# Designing a minibinder for a Marinomonas VOC domain-containing protein

The target is a VOC domain-containing protein from Marinomonas.

Target sequence: MIKRFDGMVLTVSDVVRSQAFYKTVFNMEPITEGSCKGVRFEEQTIWLQSIGEELRHHALEGASHIVLLTILPPETLSEHFQSLQVELLEPPKDQGTFVMFLMHDLDRNLIAVKSLKQDD

Starting binder sequence: GRPFVDKPVFPLQPPGVRILAALMWRERSEAAVERTKDFLLAQGYEVVKQRSPLQVKLRSPDGVNAIVAYDPADRELYLIFYRN

The predicted pose of the binder on its target:
């Protein structure tokens, strides 16, 4: 396979389930280019690579770390995650100009979402 | 200087907002906010709102918004360009 990856690669146990997770929680569109599948928003791509079910017992999942940025206000983002029953690993953390939300995807890959604080 | 890092943007943004670029680099202090603001002023941007020493919003003559925001917890400066 000579397909070049022009985005980050995430290891997951089930590509289709992970595409649905990133679509539902983050509104990223599922994509397929040749034999490669992932999710995309604008020109940013997360390629999803399956290791298969048997390799999950070797703790290969959960090795990746994603940082996502939004100017959606933290209160609105919190309501979004609550409505989808997303489990945060800790209470949202005020970092001065951003509030950070920390969570896992389906395979314990770490997702940090930084939301710009707004005055309303 | 340090190279800018393009940050992945979260697809859920305020209605009508299109993020054009989100750049990040490490900075030792919030003083970098003023240097970046001055650079944008020199490029023709105008200040729309200085929210704090850590955060300022500017706008170009052709309607591009720029937010300069320093994150003291991670010692990172963000420069976010977007349109409404």
């Amino acid at each position: 396979m000579i397909k070049r990856f022009d985005g980050m690669v995430l290891t997951v146990s089930d590509v289709v389930r992970s595409q649905a997770f990133y679509k539902t929680v983050f509104n990223m569109e599922p994509i397929t280019e040749g034999s490669c599948k992932g999710v995309r928003f604008e020109e940013q791509t997360i390629w999803l690579q399956s290791i298969g079910e048997e390799l999950r017992h070797h703790a290969l999942e959960g090795a990746s770390h994603i940082v996502l940025l939004t100017i959606l206000p933290p209160e609105t983002l919190s309501e979004h995650f609550q409505s989808l029953q997303v489990e945060l690993l800790e209470p949202p953390k005020d970092q001065g100009t951003f509030v950070m939300f920390l969570m896992h995807d389906l395979d314990r890959n770490l997702i940090a979402v930084k939301s710009l604080k707004q005055d309303d | 200087g340090r190279p800018f890092v393009d940050k992945p943007v979260f697809p859920l943004q305020p209605p009508g907002v299109r993020i054009l670029a989100a750049l990040m680099w490490r900075e030792r202090s919030e003083a970098a906010v003023e240097r970046t603001k001055d650079f944008l002023l020199a490029q023709g941007y105008e200040v729309v709102k200085q929210r704090s020493p850590l955060q300022v919003k500017l706008r170009s003559p052709d309607g591009v918004n720029a937010i300069v925001a320093y994150d003291p917890a991670d010692r990172e400066l963000y420069l976010i360009f977007y349109r409404n």

Every structure and binding outcome here comes from computation, and none has been measured.

## 1. P11→S

How does the starting binder respond to the loop mutation P11→S?

Prediction: The mutation is computed to be strongly unfavorable. P11 nestles against target F26, N27, M28 and F41, whereas serine only grazes this area. Nearby, binder Q13 loses hydrogen bonds to target L69 and T70. A small polar side chain probably replaces neither proline's nonpolar surface nor its hold on the loop's shape.

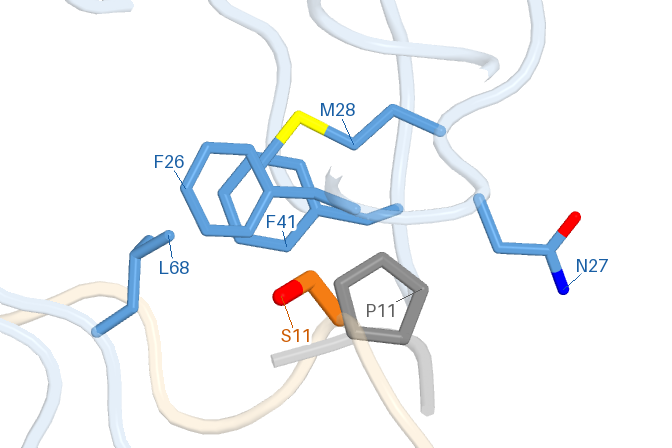
P11→S, with the old side chain in gray, the new one in orange, and target F26, N27, M28 and F41 in blue. Dashes in these pictures mark polar contacts in a single prediction; the description keeps to bonds found in a majority of the models.

## 2. L54→F + Y70→G

What does L54→F + Y70→G do to the starting binder?

Prediction: This pair is computed to be unfavorable. Loop residue L54 rests on target T97, which the larger phenylalanine hardly reaches. Strand position 70 keeps its backbone hydrogen bond to T97, but binder D74 loses its bond to target Q95. Either a poorly fitting ring or a strand loosened by glycine could be responsible.

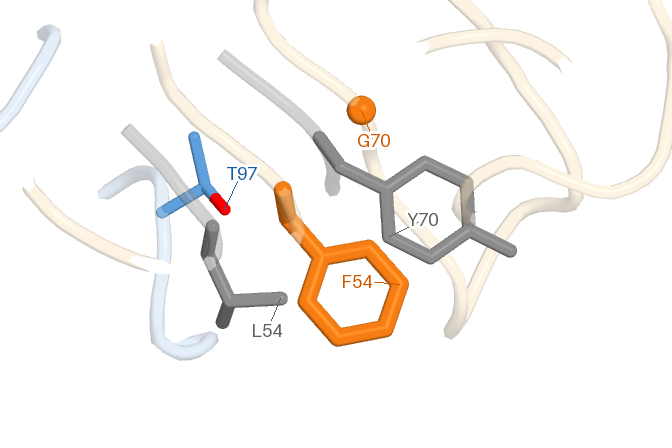
L54→F + Y70→G beside target T97.

## 3. P11→L + P14→E + L54→A

How do the loop mutations P11→L + P14→E + L54→A compare with the start?

Prediction: Together they are computed to be unfavorable. L11 only skims the patch that proline covers, E14 keeps target L72 but gives up I71, and A54 scarcely meets target T97. A new salt bridge from binder K49 to target D119 apparently cannot offset thinner packing at three sites.

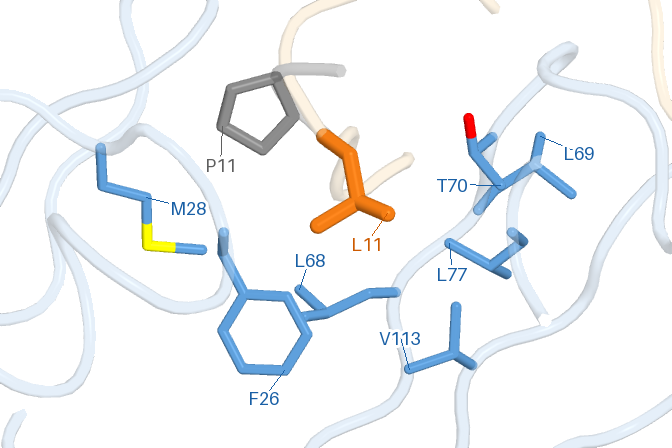
P11→L among target F26, M28, L68, L69 and T70.

## 4. L12→T + V17→I

What follows from L12→T + V17→I in the starting binder's loop?

Prediction: The variant is computed to be highly unfavorable. Originally, L12 lies against target N27 and H80 and hydrogen-bonds through its backbone to T70, while V17 touches target I71. The variant has no reliable placement on the target, so its contacts cannot show which mutation matters.

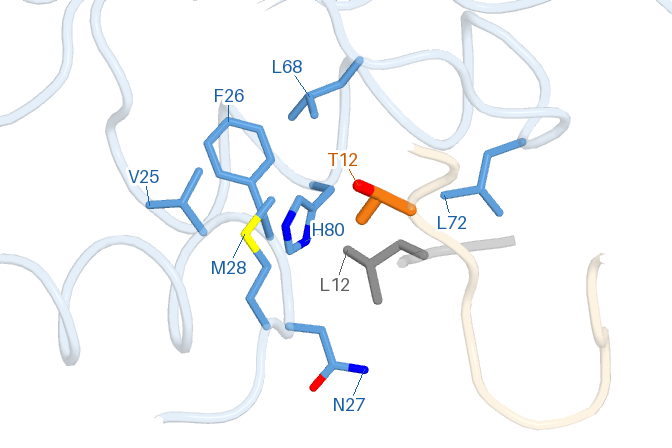
L12→T near target F26, N27, L72 and H80.

## 5. F10→R

Does F10→R help or hurt the starting binder?

Prediction: Arginine here is computed to be very unfavorable. Loop residue F10 sits against target F26, T70 and L77 and shares a backbone hydrogen bond with L69. With arginine, no dependable bound arrangement emerges, plausibly because burying a charge in this largely nonpolar site is costly.

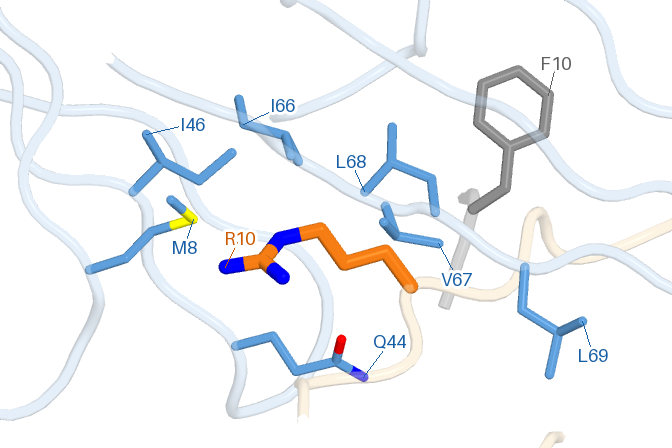
F10→R, overlaid on the earlier design's pose, with target Q44, V67, L68 and L69.

## 6. I80→M

What is the effect of the strand mutation I80→M on the starting binder?

Prediction: It is computed to be strongly unfavorable, leaving the start as the best design so far. Both side chains contact target L69 and I71, so local contacts do not explain the result. Farther off, binder A69 loses target F98, and binder A73 and D74 lose target Q95. Flexible methionine may seat the sheet differently from branched isoleucine.

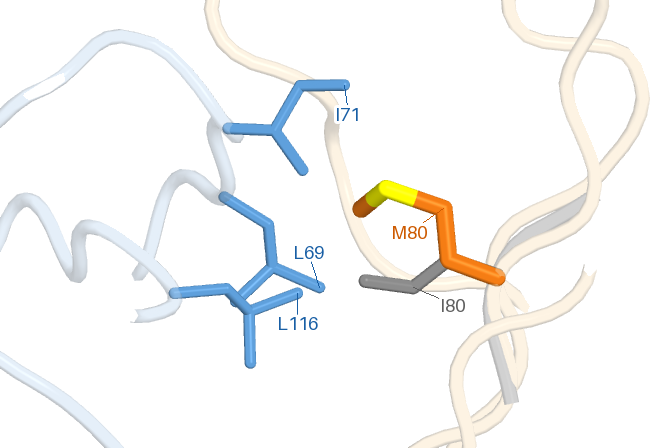
I80→M with target L69, I71 and L116.

## 7. F10→L

How does the starting binder fare with F10→L?

Prediction: Leucine is computed to be favorable, and this variant becomes the best design so far. L10 retains the contacts with target F26 and T70 and the backbone bond to L69, while trading L77 for L68. The site appears to suit a smaller aliphatic side chain better than an aromatic ring.

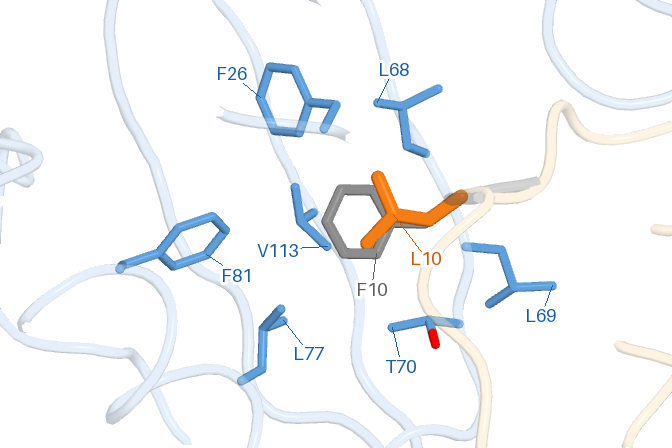
F10→L among target F26, L68, T70 and L77.

## 8. K7→R + L10→I

With L10 in place, what comes of K7→R + L10→I?

Prediction: The combination is computed to be favorable, and both mutations carry forward. K7 only brushes target Q44 and V67, whereas R7 settles against V67. I10 preserves leucine's contacts, and binder P8 gains target L68. Closer packing along the loop may explain the gain, though neither mutation is tested alone.

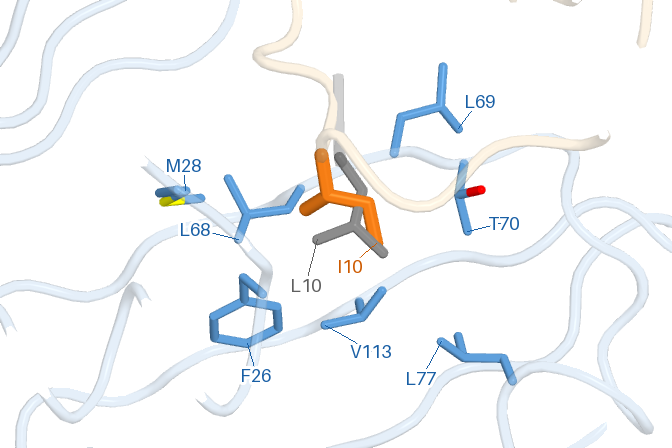
L10→I surrounded by target F26, M28, L68 and T70.

## 9. L54→A + D71→Y + E76→R

How does L54→A + D71→Y + E76→R affect the best design so far?

Prediction: This set is computed to be highly unfavorable and is dropped. Beforehand, strand residues D71 and E76 both form salt bridges with target K114, and binder L54 touches target T97. Afterward, the binder's position is uncertain. Removing two acids and adding a positive charge beside a lysine is a likely cause, though the individual effects are unresolved.

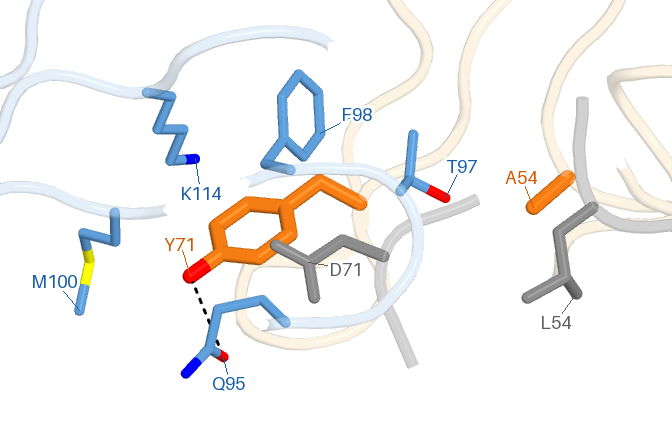
L54→A + D71→Y near target Q95, T97, F98 and K114.

## 10. Q13→D

What happens when the best design so far takes the loop mutation Q13→D?

Prediction: Aspartate is computed to be very unfavorable, so glutamine stays. Q13 hydrogen-bonds to target T70 and the backbone of I71. D13 loses both bonds and lies near the negative charge of target E42, while binder L12 loses its backbone bond to T70. Shorter reach, a missing hydrogen-bond donor and repulsion may all contribute.

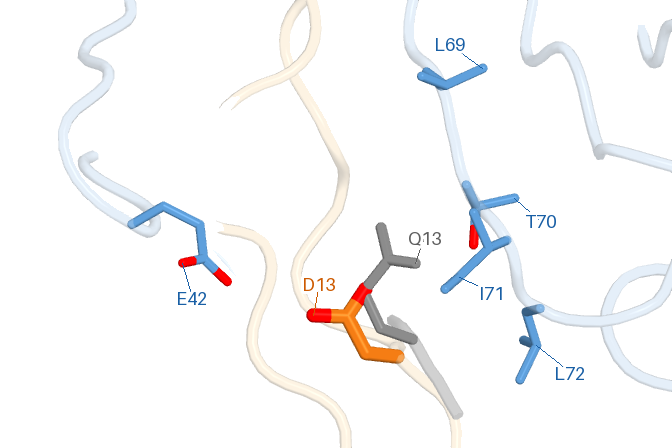
Q13→D beside target E42, L69, T70 and I71.

## 11. P11→V + I67→L

Where does P11→V + I67→L stand against the best design so far?

Prediction: It is computed to be unfavorable by a wide margin and is set aside. Strand position 67 touches target L116 either way. V11 keeps target F26 and M28 but exchanges N27 and F41 for L68. Binder V9 and V11 now form backbone bonds with target L69, while binder P8 loses its own, suggesting that the loop slips along the target strand.

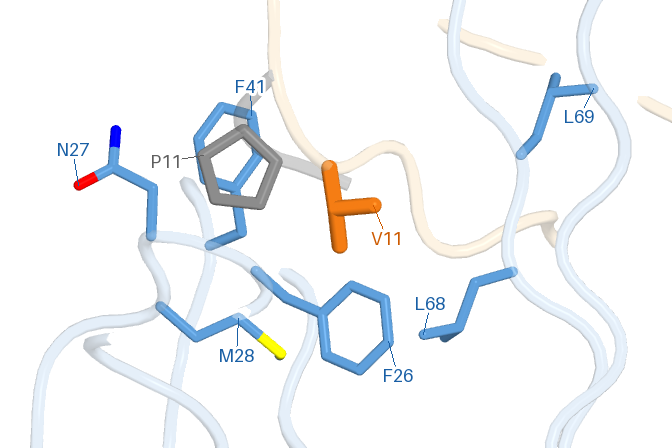
P11→V with target F26, N27, M28, F41 and L68.

## 12. P8→D + Y78→M + Y82→M

What does P8→D + Y78→M + Y82→M mean for the best design so far?

Prediction: The trio is computed to be strongly unfavorable, and none is kept. P8 contacts target F41 and L68, Y78 lies against target L69, F98 and K114, and Y82 covers target I71. With all three rings replaced, the binder cannot be placed reliably. Lost packing in the loop, the strand or both could be the reason.

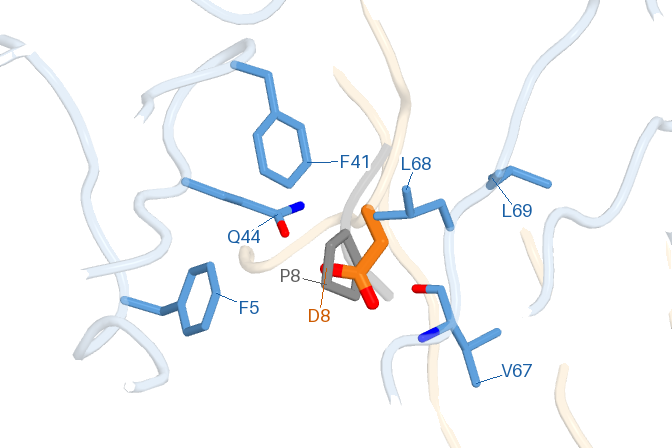
P8→D near target F41, Q44, L68 and L69.

## 13. D6→Y + R51→H + Y70→L

Does the best design so far gain or lose from D6→Y + R51→H + Y70→L?

Prediction: These mutations are computed to be favorable as a group, and all carry forward. In the loop, D6 hardly touches the target, but Y6 lies against target R4 and F5. On a strand, H51 replaces arginine's salt bridge to target D119 with a hydrogen bond and packing. L70 keeps the backbone bond to target T97. The added aromatic contact may help, but its share is unknown.

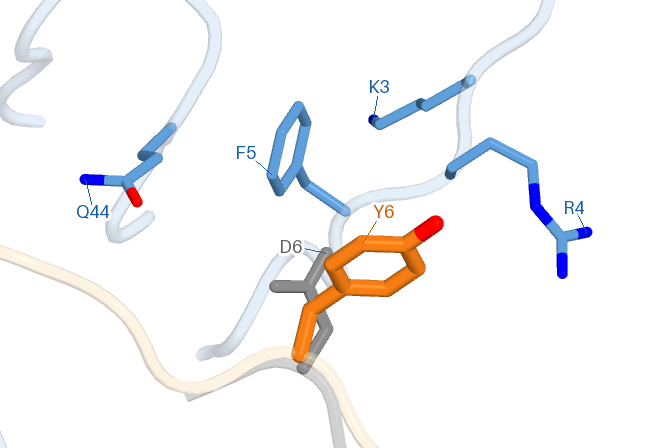
D6→Y beside target K3, R4, F5 and Q44.

## 14. P8→R + R18→F + D74→N

How does this updated binder respond to P8→R + R18→F + D74→N?

Prediction: The variant is computed to be highly unfavorable and is discarded. Before mutation, P8 meets target L68 and L69, R18 barely reaches target E42, and D74 bonds to target Q95 and K114. No trustworthy complex emerges afterward. Losing proline's rigidity may matter, as may neutralizing a salt-bridge partner of K114.

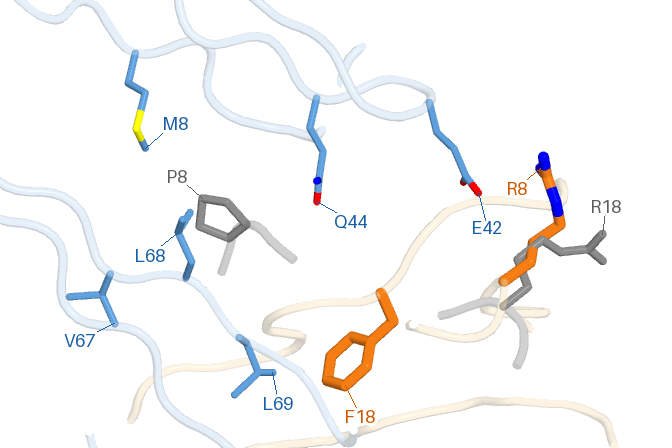
P8→R + R18→F, overlaid on the earlier design's pose, with target E42, Q44, L68 and L69.

## 15. I80→R

What results from I80→R in the best design so far?

Prediction: The mutation is computed to be very unfavorable, and isoleucine remains. I80 rests on target L69 and I71, while the arginine variant has no well-defined position on the target. These nonpolar neighbors presumably offer nothing to compensate for burying a charge.

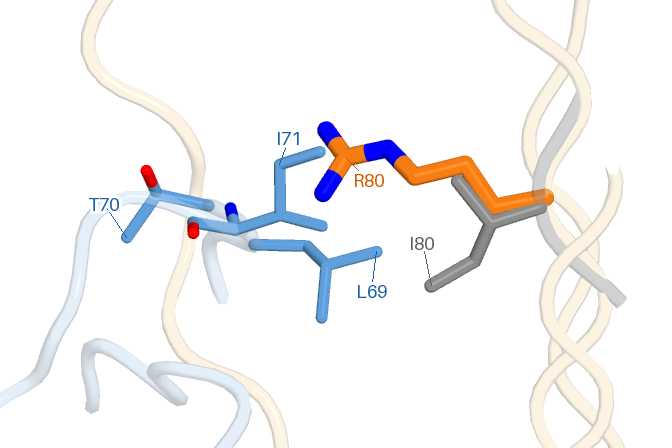
I80→R, overlaid on the earlier design's pose, with target L69, T70 and I71.

## 16. P14→Y

How does the loop mutation P14→Y change the best design so far?

Prediction: Tyrosine is computed to be strongly unfavorable and is not adopted. P14 contacts target I71 and L72, whereas Y14 keeps L72, loses I71 and hydrogen-bonds to target H80. Binder P8 also loses target L68 and its backbone bond to L69, so the new bond seems to come at the cost of displacing the loop.

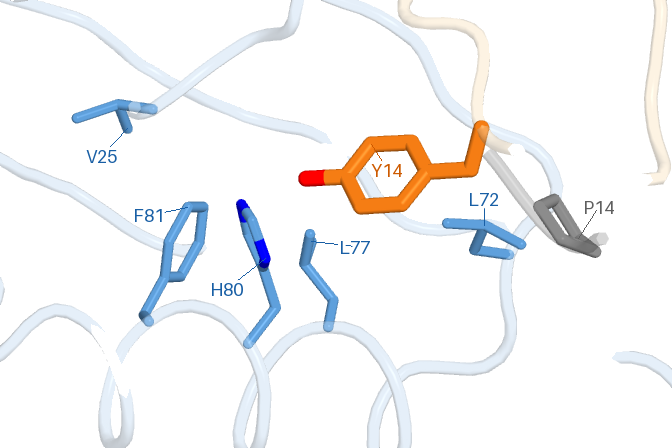
P14→Y, with the old binder overlaid on the new pose, near target V25, L72, L77 and H80.

## The best design and what the target favors

Variant 13 is the best overall and is computed to be far more favorable than the start. It carries D6→Y + K7→R + F10→I + R51→H + Y70→L.

Final binder sequence: GRPFVYRPVIPLQPPGVRILAALMWRERSEAAVERTKDFLLAQGYEVVKQHSPLQVKLRSPDGVNAIVALDPADRELYLIFYRN

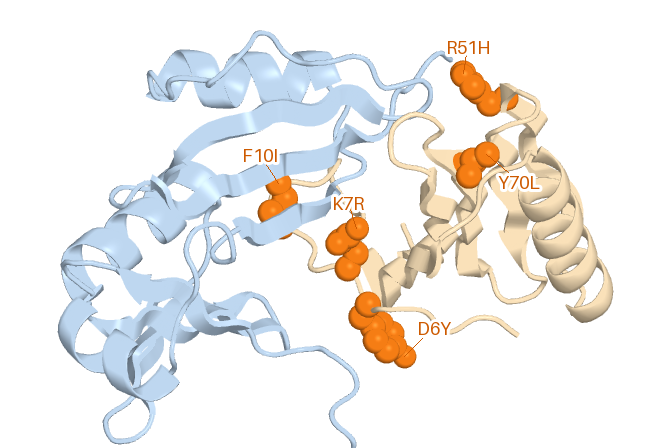
The whole final complex, with the target in pale blue, the binder in pale orange, and side chains that differ from the start as orange spheres.

The predictions favor a binder loop whose backbone pairs with target L69 through positions 8 and 10. They prefer leucine or isoleucine at 10, proline at 11 and 14, and a hydrogen-bonding glutamine at 13. Binder Y6, R7, P8 and L12 add packing, although their support comes only from combined mutations.

On and around the binder's sheet, the predictions favor branched, nonpolar I80 against target L69 and I71, flanked by binder Y78 and Y82. With less direct evidence, they also favor acids at 71, 74 and 76 around target K114, and accommodate a polar partner for target D119 at 51.

They argue against arginine at binder positions 10 or 80, aspartate at 13, and replacing the loop prolines. Even hydrophobic methionine at 80 is predicted to weaken binding, suggesting that shape matters here as well as polarity.